# Nanobody substitutions against a bacterial GIY-YIG domain

The target, a bacterial GIY-YIG domain-containing protein: MYFVYVLLSLKDKKFYIGFTYNVEKRLEQHNNGESKSTRPRRPFELVYYEGFKYKGDAINQELFYKSSQGRRMLKSRLKTVIERDKSTRGAGVANRNRL

The starting nanobody: QVQLVESGGGLVQAGGSLRLSCAASGRTSYVLLMGWFRQAPGKERDIVAAILIASGRTYYADSVKGRFTISRDNAKNTVYLQMNSLKPEDTAVYYCNALELSDTELSTEDSWGQGTQVTVSS

Predicted complex (target, then binder):
Amino acid sequence: MYFVYVLLSLKDKKFYIGFTYNVEKRLEQHNNGESKSTRPRRPFELVYYEGFKYKGDAINQELFYKSSQGRRMLKSRLKTVIERDKSTRGAGVANRNRL
Amino acid sequence: QVQLVESGGGLVQAGGSLRLSCAASGRTSYVLLMGWFRQAPGKERDIVAAILIASGRTYYADSVKGRFTISRDNAKNTVYLQMNSLKPEDTAVYYCNALELSDTELSTEDSWGQGTQVTVSS
């Protein structure tokens, strides 16, 4: 099973989209600094993932999520994360206290 | 790790064309895909086009379909982005990307070039 996963950077409040065989171990690797491209953006929170039987379908979905259209769809799907994220950016105090 | 070197950016009039090149070197045998992203001021880095190394299948963002073409020269480990009918909204820094398998498990790592500026004037 191949996974497309979505991380939220707690530093820059932007998504990271990736592909892995093991989501839990991959999150740990990112937060340990084992991925060169994400090292300066740590720490990360896992906020979403999808499983695919075939690698090609997972890669196609990863590429879609790396587009503006795909990011809008993820934001629509992850409203709770977005509301909390606005609170941590200082965009709205009420969002921080809704949980 | 794979190293990526971009070239071909510049200033061009609207309706014009540019061709970007990205040469890959180093450990290229585990590269699953190569592609192009772009980042305009105040925007996130967006995928533009990608090509899967094994199949040659291509992906294009809707905003560039029919205007941009990604292609690959296997003998040189080089991908090209032919950009035709350029518009002012195509103005951005364009980054080459390679997605490669990690050594220790079935997961991926991104590698990025330095970026090349494309400016389209009206």

Numbering runs sequentially along each chain, not by an antibody scheme. The binder's CDR3 lies along the target strand carrying Phe19 and Thr20, beside Tyr21 and helical Arg26. CDR1, CDR2 and the framework cover a helical stretch from target Leu63 to Arg71. All structures and outcomes here are computed, and none has been tested experimentally.

Substitutions are in the binder, and each mutant is compared with the baseline, the best design so far.

## 1. Glu109Trp

Glu109, in CDR3, forms a salt bridge with target Arg26 and a hydrogen bond with Ser35. With tryptophan, the predicted complex appears less stable than the baseline. The mutant cannot be placed reliably, so its contacts are unknown; the indole may be too bulky here.

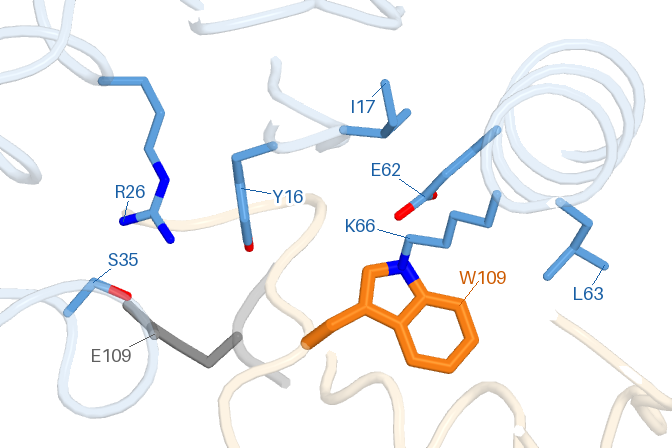
Glu109Trp overlaid on the starting pose near target Arg26 and Ser35, with the old side chain gray, the new orange and target residues blue. Here and below, any dashes link polar atoms that lie close in one sampled model; the discussion ignores those that don't recur across predictions.

## 2. Asp103Glu

Asp103, in CDR3, has no lasting contact with the target. The modelled complex is likely no different with glutamate. The longer acid finds no partner either, and the baseline stands.

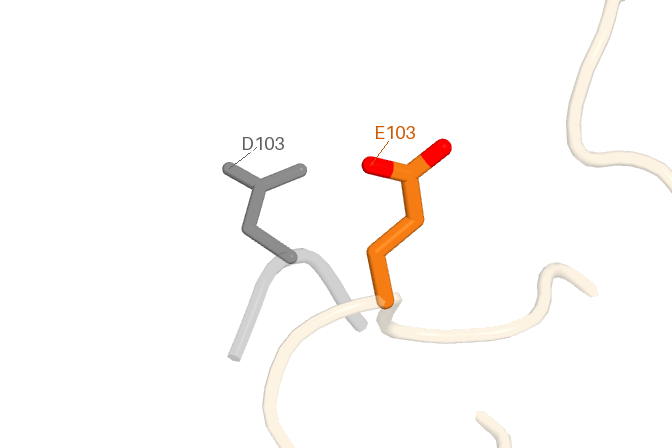
Asp103Glu, with no target residue close enough to draw.

## 3. Leu33Val + Ser107His

Leu33, in CDR1, rests on target Leu63, and Ser107, in CDR3, lies against Thr20 and Arg26. The prediction points to a possible affinity gain, and both are kept. Valine preserves the Leu63 contact, while histidine holds serine's partners and adds a hydrogen bond to Arg26. That bond may help, though neither substitution is tested alone.

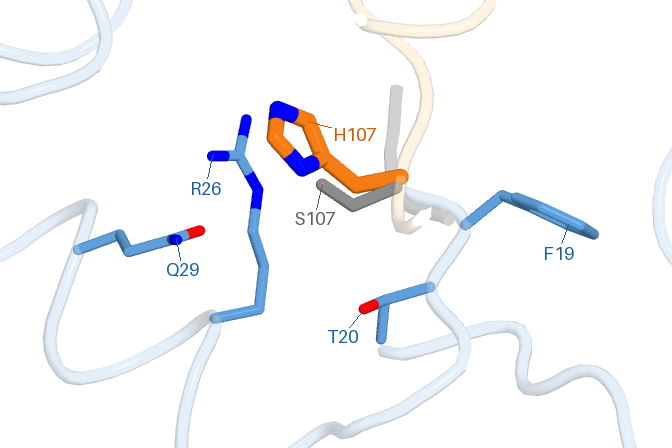
Ser107His beside target Thr20 and Arg26.

## 4. Leu106Gly

Leu106, in CDR3, leans on target Tyr21 and bonds through its backbone to Thr20 and Tyr21. With glycine, the computed complex appears more stable, making this the baseline. The side-chain packing goes, but the backbone bond to Tyr21 survives. Glycine's flexibility probably lets the loop settle more comfortably against the strand.

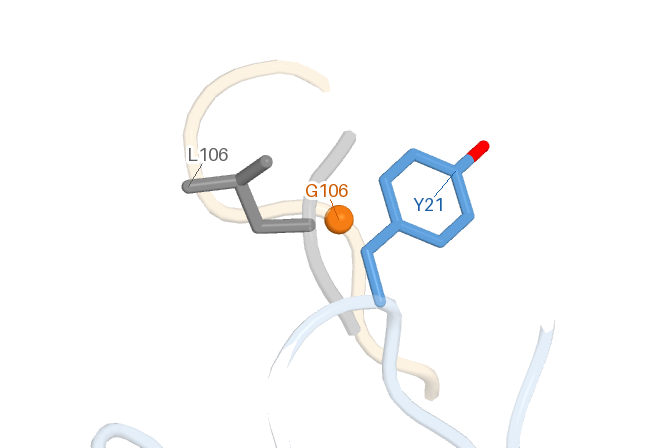
Leu106Gly beside target Tyr21.

## 5. Leu99Ile + Glu105Lys + His107Asp

In CDR3, Leu99 grazes target Ile59, Glu62 and Lys66, Glu105 is free, and His107 engages Thr20 and Arg26. The predicted complex is likely far looser. Ile99 remains marginal and Lys105 unpaired, while Asp107 touches Arg26 without a salt bridge. Binder Gly106 and Thr108 lose their backbone pairing with target Tyr21 and Phe19, a plausible cause that cannot be pinned on one substitution.

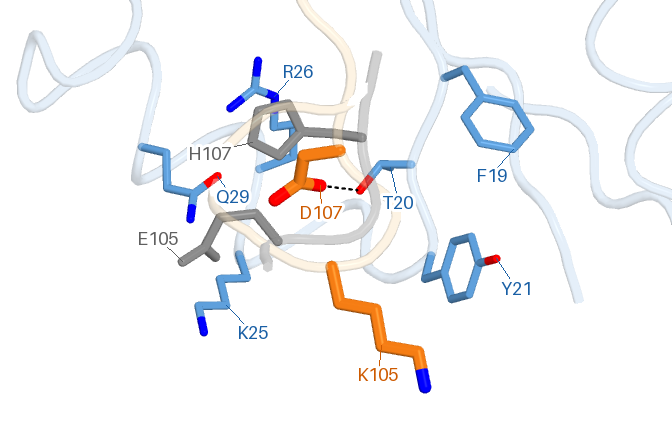
His107Asp and Glu105Lys near target Thr20, Tyr21 and Arg26.

## 6. Leu99Trp + Gly106Val

Leu99 only brushes the target helix, and Gly106 pairs with the Tyr21 backbone. The model flags a possible large affinity loss. Trp99 spreads across target Ile59, Glu62, Leu63 and Lys66, and Val106 adds packing against Tyr21. These extra contacts do not explain the result, though either larger side chain could strain the loop.

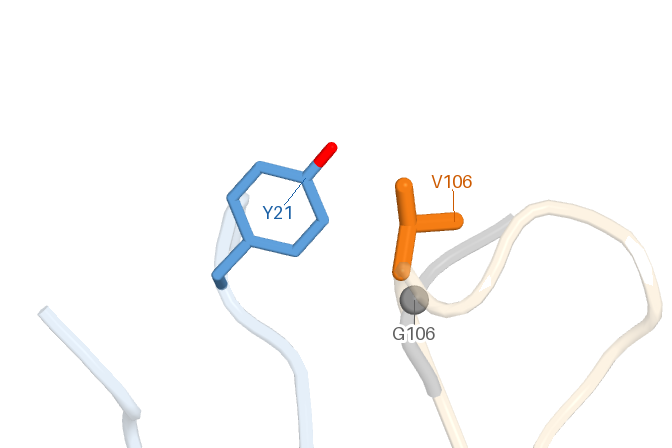
Gly106Val beside target Tyr21.

## 7. Tyr59Phe + Asp103Glu + Glu105Ala

Tyr59, in CDR2, covers target Leu63 and Phe64, while Asp103 and Glu105 have no stable partners. The predicted complex appears more stable, and all three carry forward. Phe59 keeps the hydrophobic contacts and Ala105 stays free. Glu103 now hydrogen-bonds to target Tyr21 and forms a salt bridge with Lys55. It made no difference alone in mutant 2, so any benefit seems to depend on its surroundings.

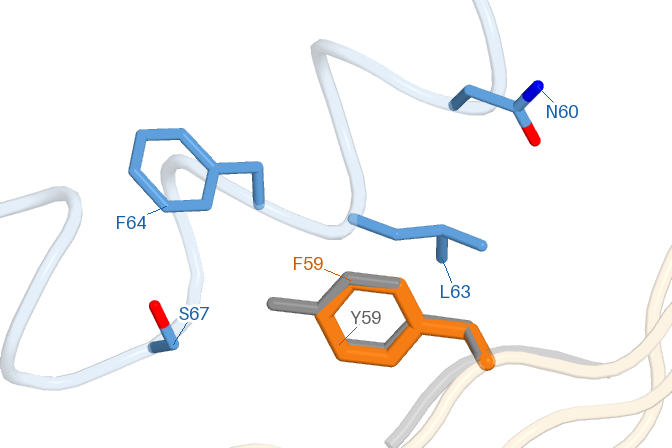
Tyr59Phe against target Leu63 and Phe64.

## 8. Gly106Asp + Asp110Lys

Gly106 bonds through its backbone to target Thr20 and Tyr21, and Asp110, in CDR3, pairs with Lys66. The computed complex is likely much looser. Asp106 gains a salt bridge to target Lys25, but Lys110 puts a positive charge beside Lys66, and binder Leu101 leaves Phe19 and Lys55. Both repulsion and loop distortion could contribute.

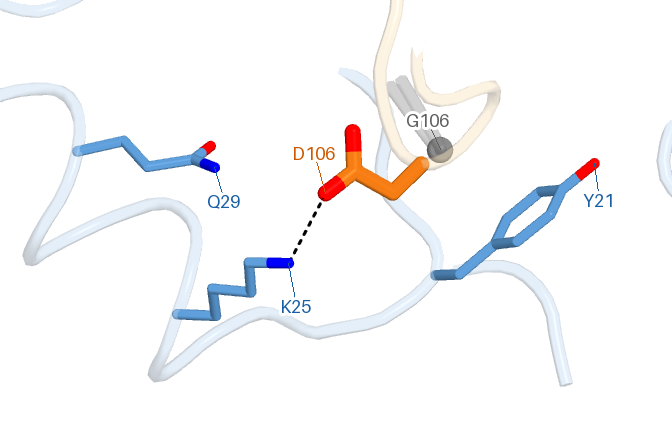
Gly106Asp near target Tyr21, Lys25 and Gln29.

## 9. Leu99Met

Leu99 makes glancing contact with target Ile59, Glu62 and Lys66. Methionine probably leaves predicted affinity unchanged, so leucine stays. Met99 settles against Glu62, while binder Thr108 loses hydrogen bonds to that residue and Phe19, perhaps an even trade.

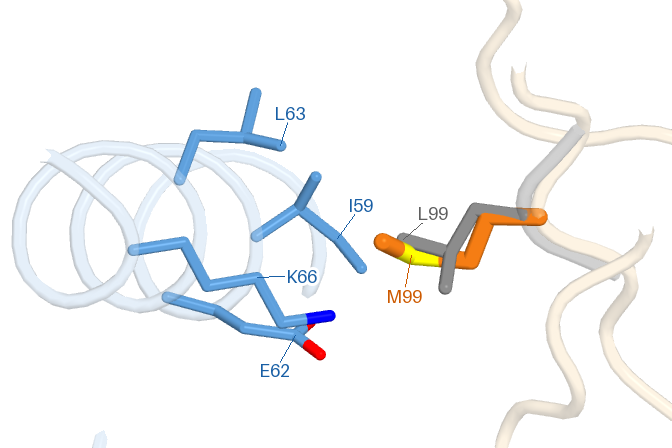
Leu99Met among target Ile59, Glu62, Leu63 and Lys66.

## 10. Leu52His + Arg57Ser

In CDR2, Leu52 skims target Asn60 and Leu63, and Arg57 skims Gly56 and Asn60. The modelled complex appears more stable, and this becomes the baseline. His52 hydrogen-bonds to Asn60, while Ser57 stays clear of the target. A polar partner plausibly suits that amide better than leucine, though removing the arginine may also matter.

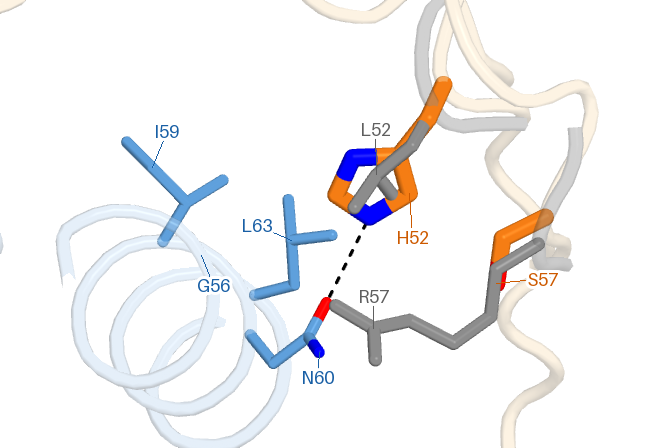
Leu52His and Arg57Ser near target Gly56, Ile59 and Asn60.

## 11. Phe59Met

Phe59 lies across target Leu63 and Phe64. With methionine, the predicted complex is likely no different, and phenylalanine remains. Met59 touches both residues only lightly, suggesting that a nonpolar side chain can serve without a ring.

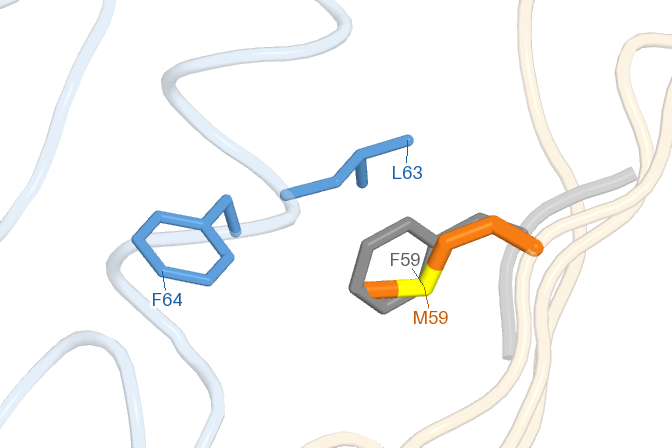
Phe59Met beside target Leu63 and Phe64.

## 12. Leu101Gln + Gly106Tyr + His107Tyr

Leu101, in CDR3, sits against target Phe19 and Lys55; Gly106 and His107 follow the strand, with His107 bonded to Arg26. The prediction signals a possible affinity loss. Gln101 hydrogen-bonds to Tyr21 and Lys55, apparently displacing binder Glu103 from both. Tyr106 adds packing with Tyr21, and Tyr107 lacks the Arg26 bond. Any of the three could be responsible.

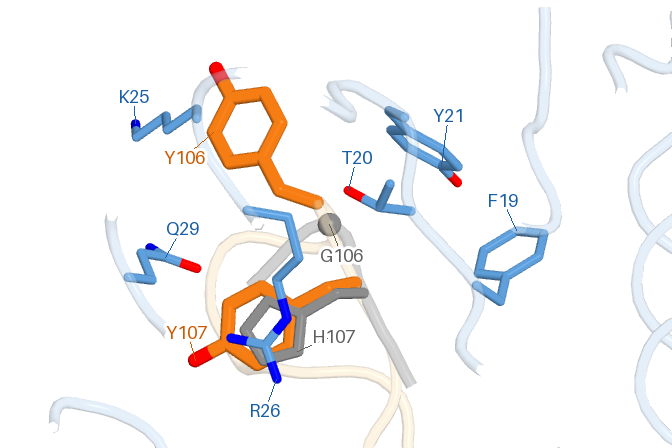
Gly106Tyr and His107Tyr near target Thr20, Tyr21 and Arg26.

## 13. His52Leu + Phe59Tyr + His107Ser

His52 bonds to target Asn60, Phe59 covers Leu63 and Phe64, and His107 bonds to Arg26. With all three reverted, the computed complex appears far less stable. Leu52 meets Ile59 instead, Tyr59 keeps the same partners, and Ser107 bonds to Thr20. Losing both histidine hydrogen bonds is a reasonable explanation, although their shares are unknown.

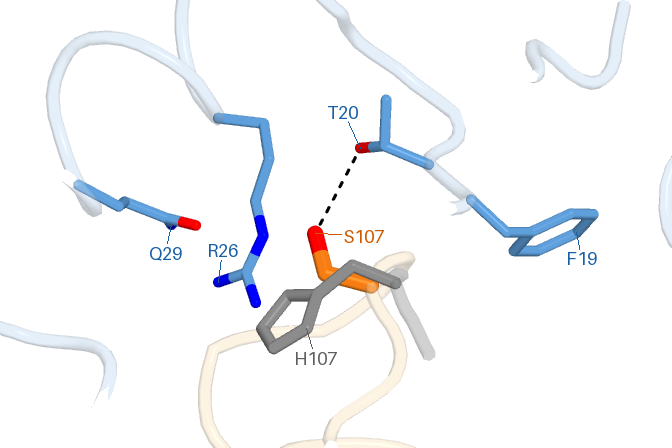
His107Ser beside target Thr20 and Arg26.

## 14. Gly106Phe

Gly106 holds target Thr20 and Tyr21 by backbone alone. With phenylalanine, the modelled complex is likely looser. The ring reaches Tyr21, Asn22, Lys25, Arg26 and Gln29, but binder Leu101 loses Phe19 and Lys55, and Glu103 loses its Tyr21 bond. A side chain here seems to disturb the rest of the loop, consistent with every replacement of this glycine faring worse.

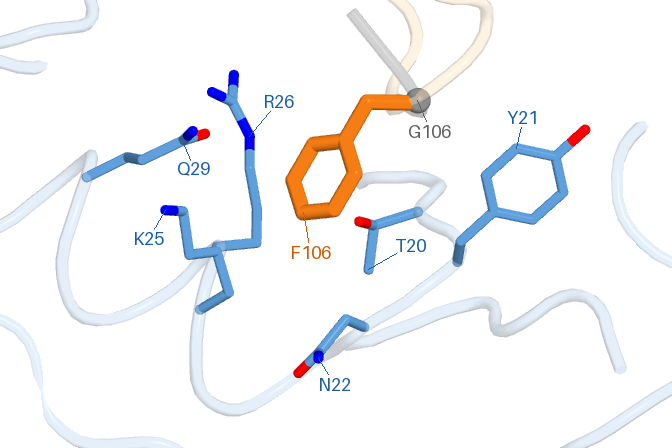
Gly106Phe among target Tyr21, Asn22, Lys25, Arg26 and Gln29.

## 15. Thr108Pro + Glu109Tyr

Thr108, in CDR3, pairs with the target Phe19 backbone and hydrogen-bonds to Glu62, while Glu109 bridges to Arg26. The model warns of a possible large drop in affinity. Pro108 merely rests on Phe19, Tyr109 finds no partner, and the binder shifts. Proline has neither the backbone NH nor the hydroxyl for threonine's bonds, though an aromatic at 109 may hurt too.

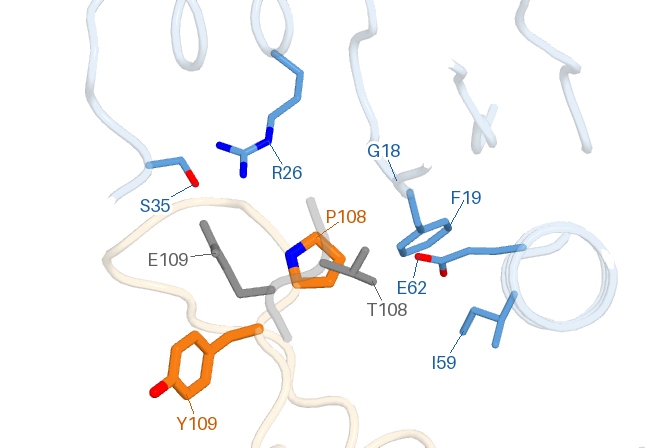
Thr108Pro and Glu109Tyr near target Phe19, Arg26 and Glu62.

## 16. Glu109Leu

Glu109 forms a salt bridge with target Arg26. With leucine, the predicted complex appears as stable as the baseline, which is retained. Leu109 only grazes Arg26, so the bridge seems dispensable, and tryptophan's earlier loss more likely reflects bulk than missing charge.

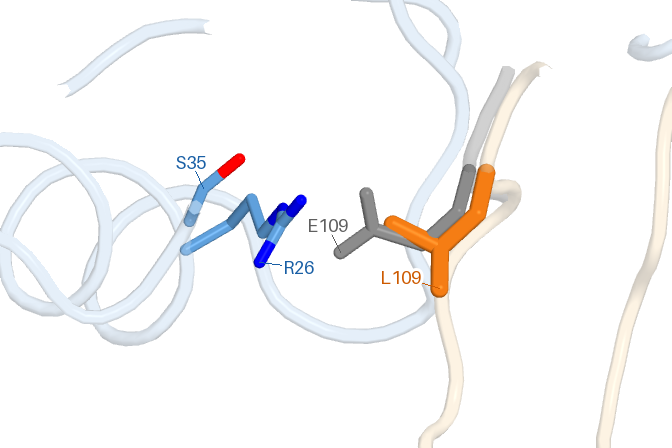
Glu109Leu near target Arg26 and Ser35.

## 17. Leu101Glu

Leu101 nestles against target Phe19 and Lys55. With glutamate, the computed complex is likely looser. Glu101 bonds to Tyr21 and Lys55, but binder Glu103 loses those same partners. As with glutamine, the loop seems to surrender hydrophobic packing for polar bonds it already had.

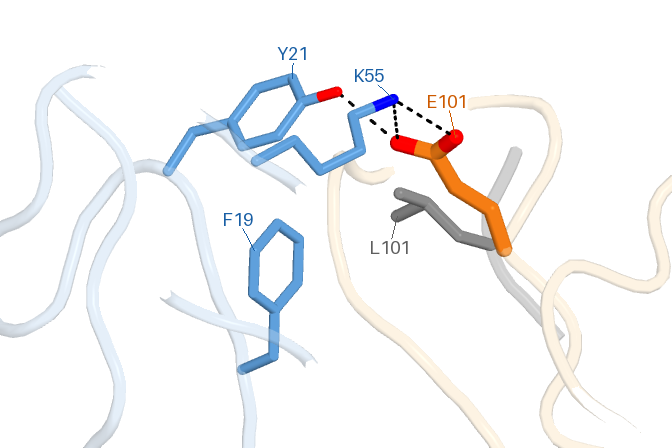
Leu101Glu among target Phe19, Tyr21 and Lys55.

## 18. Phe59Tyr + Asp110Phe

Phe59 covers target Leu63 and Phe64, and Asp110 pairs with Lys66 while lying near acidic Glu62. The prediction suggests a possible affinity loss. Phe110 lies against Glu62, Leu63 and Lys66 with no salt bridge, and both Tyr59 and binder Val33 lose Leu63. The lost charge pair and the disrupted hydrophobic patch could each contribute.

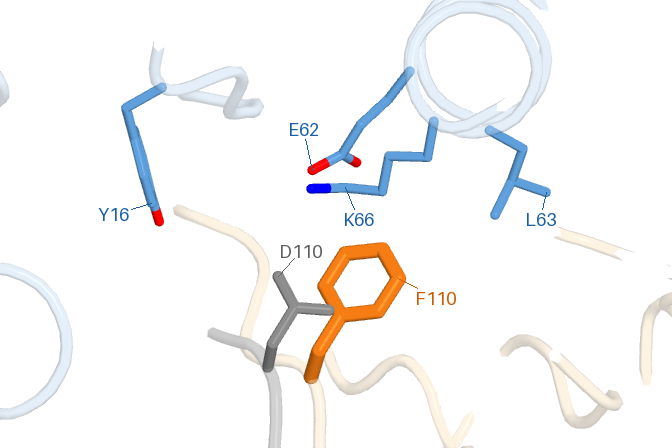
Asp110Phe near target Tyr16, Glu62, Leu63 and Lys66.

## The final design

The best design is mutant 10, predicted to bind far better than the start, with a confidently modelled interface. It carries Leu33Val + Leu52His + Arg57Ser + Tyr59Phe + Asp103Glu + Glu105Ala + Leu106Gly + Ser107His.

Its sequence: QVQLVESGGGLVQAGGSLRLSCAASGRTSYVLVMGWFRQAPGKERDIVAAIHIASGSTFYADSVKGRFTISRDNAKNTVYLQMNSLKPEDTAVYYCNALELSETAGHTEDSWGQGTQVTVSS

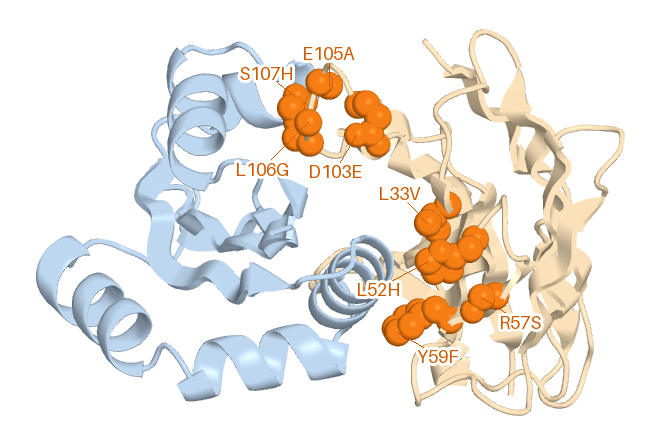
The final complex, with the target pale blue, the binder pale orange and side chains that differ from the start as orange spheres.

## What this target wants

The predictions favor a CDR3 whose backbone pairs with target Phe19 to Tyr21, with glycine at binder position 106 and threonine at 108. Around that pairing, they favor hydrophobic Leu101 against target Phe19 and Lys55, Glu103 reaching Tyr21 and Lys55, and His107 bonded to Arg26.

Along the helical stretch, the favored binder covers target Leu63 and Phe64 with nonpolar side chains: Val33, Ile47 and phenylalanine or methionine at 59. Binder His52 answers target Asn60, and Asp110 answers Lys66. Support for the histidines, Glu103, Thr108 and Asp110 comes from combined substitutions. Framework Phe37, Glu44, Asp46 and Ile47 hold the region from target Lys66 to Arg71 but are never varied.

Binder position 99 tolerates methionine, and 109 tolerates leucine. The predictions argue against a side chain at 106, a polar residue at 101 and a large aromatic at 109, and less directly against proline at 108 or losing the acid at 110. Added contacts appear to be a poor bargain when they cost CDR3 its existing fit.